# Changes to a minibinder against a bacterial DUF4387 domain-containing protein

Target sequence: MATIYQTAKYIRSKSAGPFWFTIDIFCDGPERFAEFKNSKNIRAETFARIYGAEPDQVKLFFVPDINVIKISIPRKNPQGYRYEKDMHGGQQYTLILDVEL

Starting binder: GDELIEYFLSFDFSEASIEEIKEVIKKLFEAEEEYEKGKNKKLVAAIFYIVVVDLYLSGHPGAKEFIKELLDYGENLFGKDKAEELKEALQ

This is the structural model for those sequences.
Amino acid sequence: MATIYQTAKYIRSKSAGPFWFTIDIFCDGPERFAEFKNSKNIRAETFARIYGAEPDQVKLFFVPDINVIKISIPRKNPQGYRYEKDMHGGQQYTLILDVEL
Amino acid sequence: GDELIEYFLSFDFSEASIEEIKEVIKKLFEAEEEYEKGKNKKLVAAIFYIVVVDLYLSGHPGAKEFIKELLDYGENLFGKDKAEELKEALQ
């Protein structure tokens, strides 16, 4: 089965305030987007498990007109962990690359 | 197309000043105006959607006011029903 890494055009993550981050999966066209939308594994429970969050804290936004999937995920801090905003938020997506569609 | 998507999706509202957010919103309305002249309205509507979502998720103290402005304008772009669905999804 193809993975997120193999199917996406590119992937980016960023901070969304102090308690959340988001991952954007950019697809090269509607066909690649449909592979994500129709996948059994592209769902909140999958990403919740990866990041140690509850499924109802994870939100997925499928945006077909621009072929993007946005995933909102709570960060594990605020347990006093110190962070550099770009570095910490910018590398969160690496954990999802091997997820099979 | 892709350059416009990249610009708006790369912006981090949680770190932005009020003035920086206003500048991004100004650019969104400029892009909307250009797209009205012969471009794909669905692209512009999708970008409005993403900006609203990102503002909401940012936790920025001014986000609610900006979101209201964008949703009111967006009804002209993607219709009242879709604007209401977005409002409910962001609750």

The site lay across the target's strands and adjoining loops. Target F26, F61, V63, I66 and V68 offered hydrophobic surface, with charged R12, K14, D65 and K70 nearby and accessible backbone from R12 to G17. The binder met it mainly with helix 1, the following loop and helix 3. All structures and effects on binding here came from computation, not experiment. Residues below belong to the binder unless marked as the target's.

## Helices 1 and 3 across the target strands

The first mutant was I5F/E6V/S10F. I5 had rested on target I66, E6 had bonded to target Y10 and R12, and S10 had grazed target R12 and K14. Predicted affinity fell, and no reliable complex emerged. Losing E6's salt bridge or crowding in two rings may have been responsible.

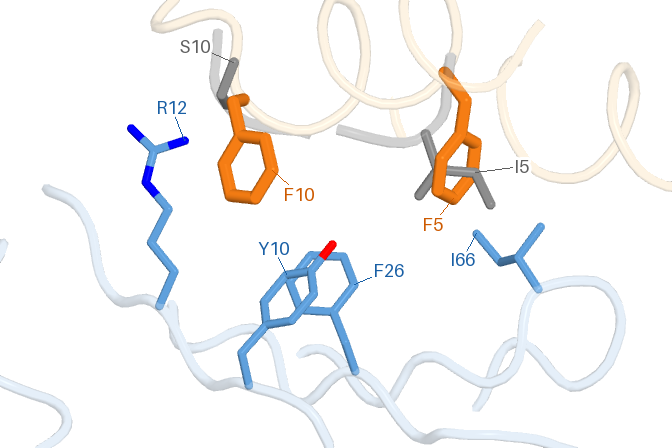
S10F and I5F near target Y10, R12, F26 and I66, with old side chains gray, new ones orange and target residues blue. Here and below, any dashes link polar atoms that lie close in one sampled model; only those that persist from model to model count as bonds in the text.

Y49F/V53F altered helix 3, where Y49 lay against target V63 and V53 against target F61. The pair was predicted to be deleterious. The binder's placement became uncertain, perhaps through the missing hydroxyl or added bulk.

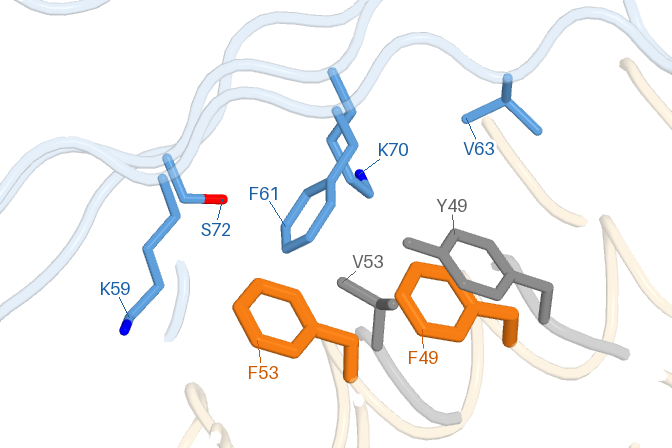
V53F and Y49F beside target F61, V63 and K70.

E15L/V53W replaced E15, which had no regular partner, and V53, the neighbor of target F61. Predicted affinity dropped. No dependable pose remained, though tryptophan may simply have been too large.

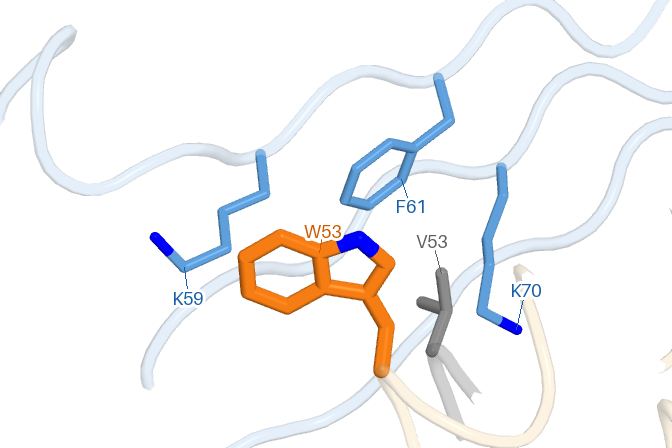
V53W with target K59, F61 and K70.

E6D/S58G shortened the acid reaching target Y10 and R12 and trimmed S58, which brushed target A16 and G17. This mutant was predicted to be deleterious and could not be placed reliably. Aspartate might have fallen short, or glycine loosened helix 3.

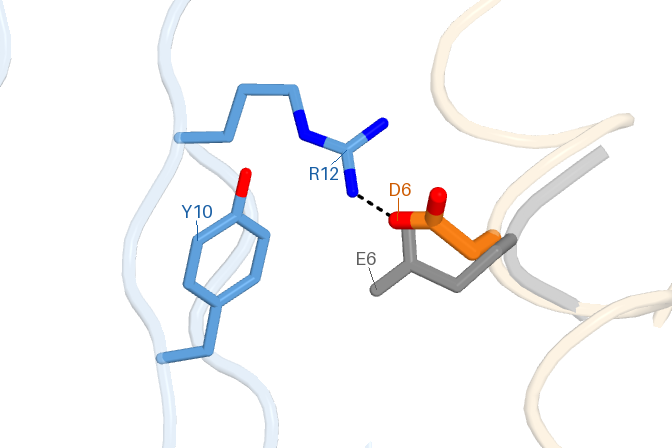
E6D beside target Y10 and R12.

E6R/E15D/D54S changed the unengaged E15 and two salt-bridging acids: E6, paired with target R12, and D54, paired with target K14 and K70. Predicted affinity declined, with the docking unresolved. Removing acids opposite a basic surface was a plausible cause.

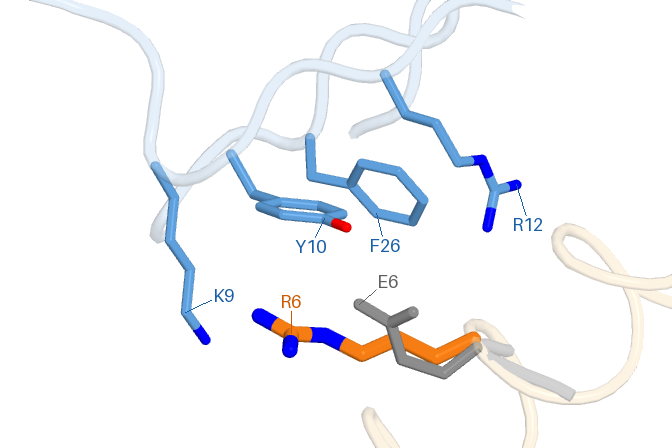
E6R near target K9, Y10 and R12.

A46E/I50R/D54E affected A46 on target I66, I50 on target K70, and D54's salt bridges. It too was predicted to be deleterious, leaving the starting binder as the current lead. No trustworthy geometry resulted, but burying new charges could have been costly.

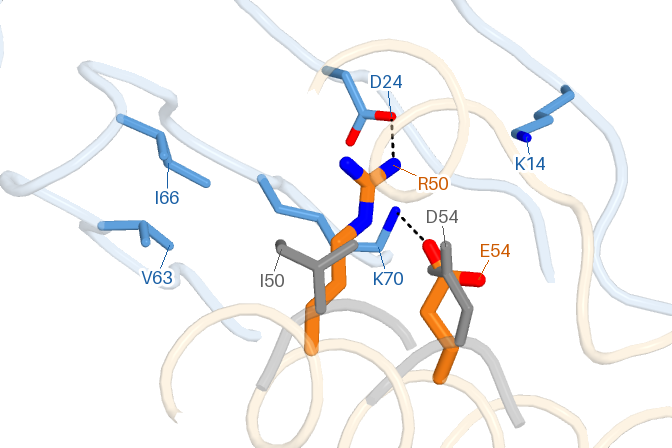
I50R and D54E among target K14, D24, V63 and K70.

In L9M/L43I, the old L9 had touched target F26 and V68 and made backbone hydrogen bonds to target R12 and K14, while L43 had skimmed target I66. Predicted affinity rose, making this the current lead. M9 retained the packing and the bond to target K14 and also reached target D24; I43 stayed marginal. Flexible methionine may have fitted better, although neither change was tested alone.

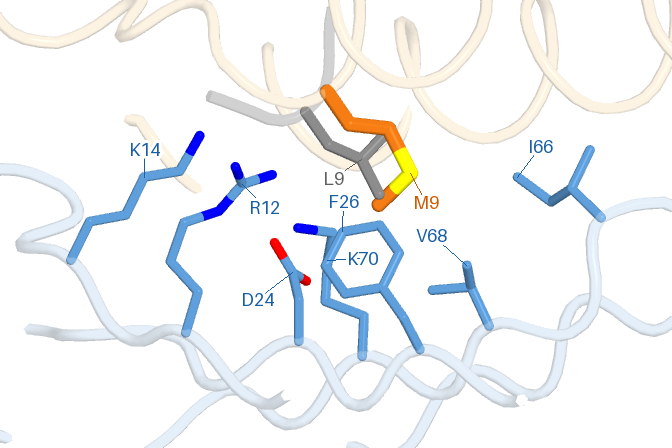
L9M amid target K14, D24, F26 and V68.

## The interface rim and outer surface

S14A/S58T/L90V involved S14, loosely against target S15 to G17, S58, backbone-bonded to target G17, and L90, resting on target F61. The combination was predicted to be deleterious. T58 lacked the bond, V90 disengaged and M9 left target V68, losses that A89's new contact with target F61 apparently did not offset.

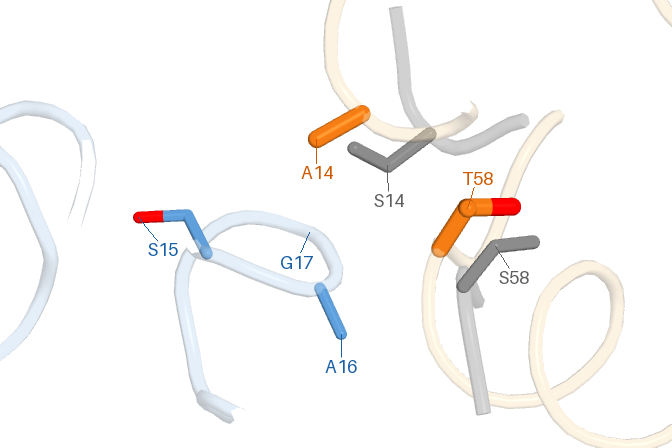
S14A and S58T along target S15, A16 and G17.

E36K/N76K placed lysines at loop and helix 4 positions without lasting target contacts. Predicted affinity increased, and both were carried forward. Neither lysine engaged the target, so contacts did not explain the gain.

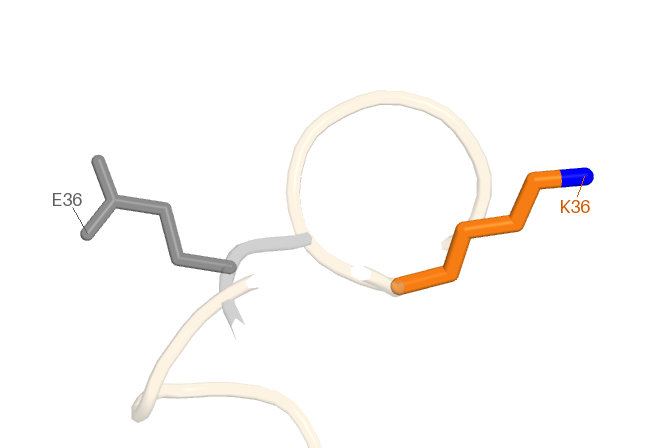
E36K, with the old binder overlaid on the new pose and no target residue close enough to draw.

## The hydrophobic face and its bordering charges

M9F/L57A/L90F exchanged M9 on target F26 and V68, L57 on target T22 and S72, and L90, by then without a steady partner. Predicted affinity fell. F9 added target D24 and I66, and F90 reached target F61, but A57 only grazed the surface. Losing leucine's packing may have outweighed the gains.

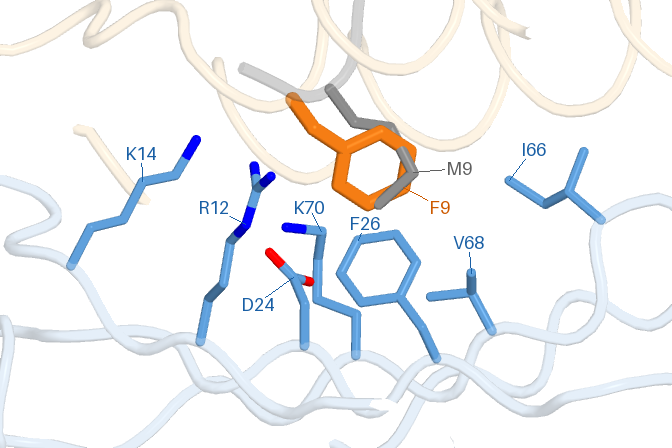
M9F surrounded by target D24, F26, I66 and V68.

V53W/K82H replaced V53, against target F61 and K70, and K82, lightly touching target P64. The prediction was deleterious. W53 added target K59 and a hydrogen bond to target S72, but M9, Y49 and L57 lost packing on target V68, V63 and S72, respectively. The large ring probably disturbed the surrounding fit, consistent with the earlier aromatics here.

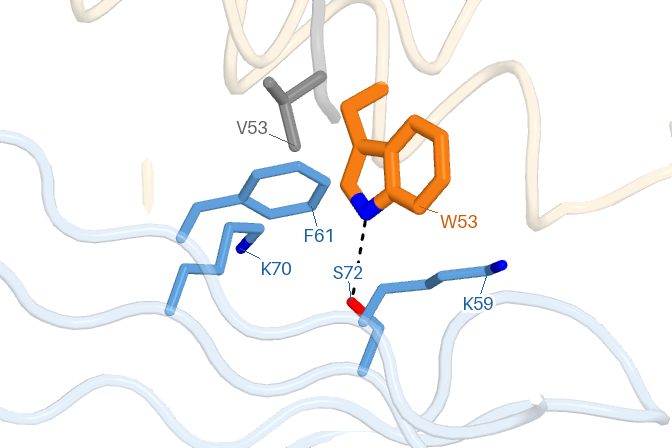
V53W among target K59, F61, K70 and S72.

K42N/D54Y/L90M changed K42 on target D65, D54 in its salt bridge with target K70, and the unengaged L90. Predicted affinity fell sharply, and no credible complex remained. Loss of the acid was one suspect among the three changes.

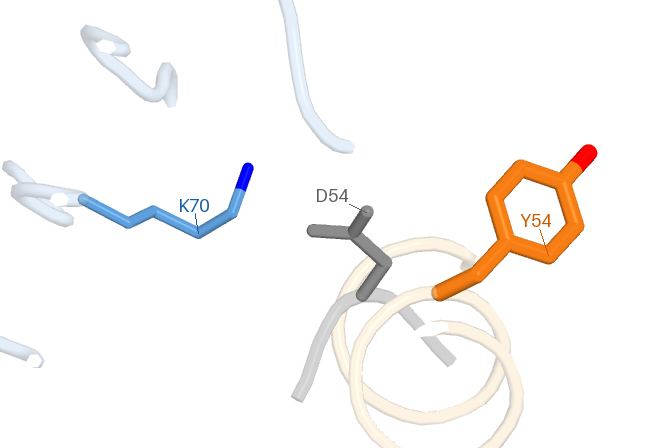
D54Y near target K70, with the mutant overlaid on the earlier design's pose.

Y49L/L57H substituted Y49, on target V63, and L57, on target T22 and S72. It was predicted to be strongly deleterious. H57 met target W20 and hydrogen-bonded to target S72, while L49 scarcely reached target V63. The new polar contact seemed a poor trade for hydrophobic coverage.

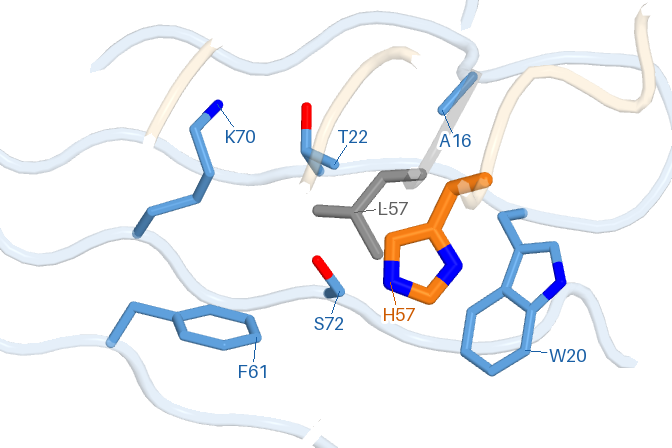
L57H beside target W20, T22 and S72.

S14A/K42R/I50V revisited S14, brushing target S15 and G17, K42 on target D65, and I50 on target K70. These changes were predicted to be beneficial and entered the current lead. R42 formed a salt bridge with target D65, V50 settled on target V63, and A14 remained peripheral. Either the charge pair or the repacking could have helped.

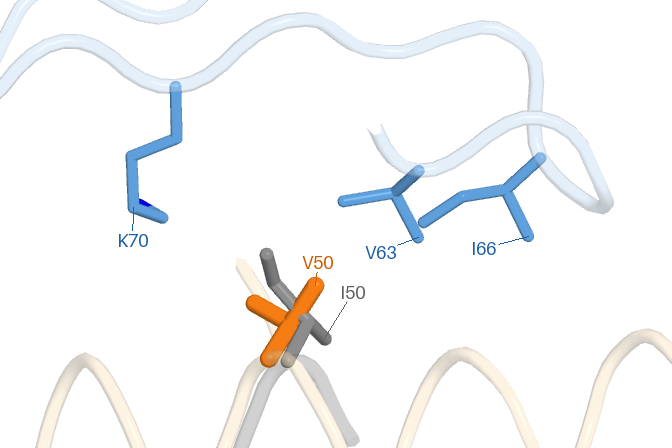
I50V with target V63, I66 and K70.

E34K/V53I combined a charge reversal at noncontacting E34 with a small enlargement of V53, on target F61 and K70. Predicted affinity rose, and both were kept. I53 held the same partners, K34 had none, and S58 gained a backbone bond to target A16. Isoleucine possibly filled space without an aromatic's crowding.

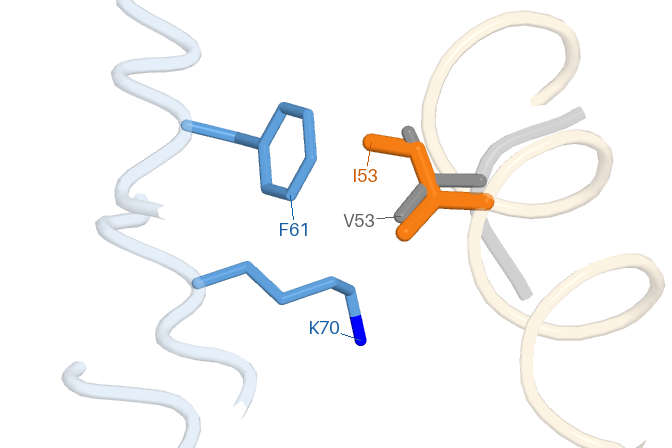
V53I against target F61 and K70.

## Helix 3 from target A16 to I66

I47L/S58T/G62E changed S58, backbone-bonded to target A16, and two residues lacking stable contacts. Predicted to be beneficial, it became the current lead. T58 kept the bond, L47 grazed target I66 and A14 packed against target A16, although M9 left target V68. A subtle reseating may have helped; the earlier decline with S58T evidently depended on context.

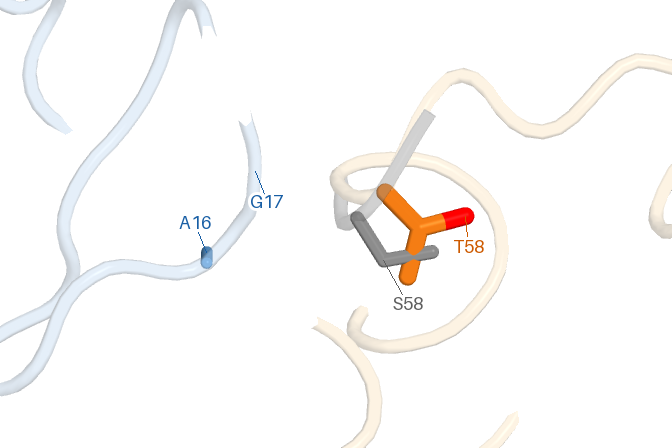
S58T next to target A16 and G17.

A46V/Y49M altered A46, against target I66, and Y49, now spanning target F61 and V63. Predicted affinity dropped steeply. V46 added target V63 and D65, but M49 disengaged, K82 lost its bond to the target F62 backbone, and L86 left target F61. Removing tyrosine again looked costly, though valine might also have wedged the surfaces apart.

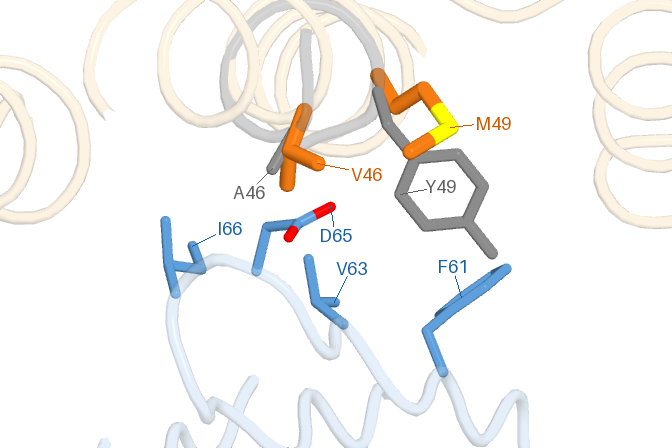
A46V and Y49M facing target F61, V63, D65 and I66.

## The whole interface

The best design carried L9M/S14A/E34K/E36K/K42R/L43I/I47L/I50V/V53I/S58T/G62E/N76K, and its predicted affinity stood far above that of the start.

Final binder: GDELIEYFMSFDFAEASIEEIKEVIKKLFEAEEKYKKGKNKRIVAALFYVVVIDLYLTGHPEAKEFIKELLDYGEKLFGKDKAEELKEALQ

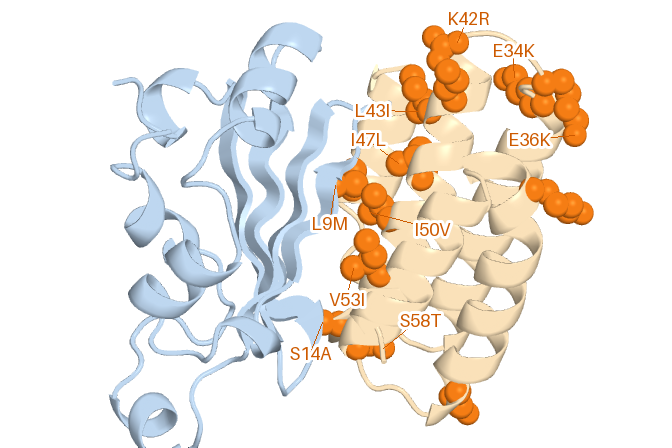
The final complex, with the target pale blue, the binder pale orange and side chains differing from the start as orange spheres.

The predictions favored a hydrophobic center of closely matched side chains: tyrosine at 49 over target F61 and V63, modest branched residues at 50 and 53, leucine at 57 by target W20 and S72, and flexible methionine at 9 on target D24 and F26. I5, I43 and small A46 covered target I66, while L86, A89 and L90 in helix 5 gathered on target F61.

Around that center, they favored complementary charges, with E6, D54 and R42 opposite target R12, K70 and D65, respectively. Backbone hydrogen bonds tied positions 9, 11 and 58 to the target stretch from R12 to A16.

They disfavored aromatics at 53, larger residues at 46, and replacement of E6, Y49, D54, L57 or L90, although every mutant combined changes, so these preferences remained inferences. Extra contacts repeatedly failed to raise predicted affinity when established packing was lost alongside them.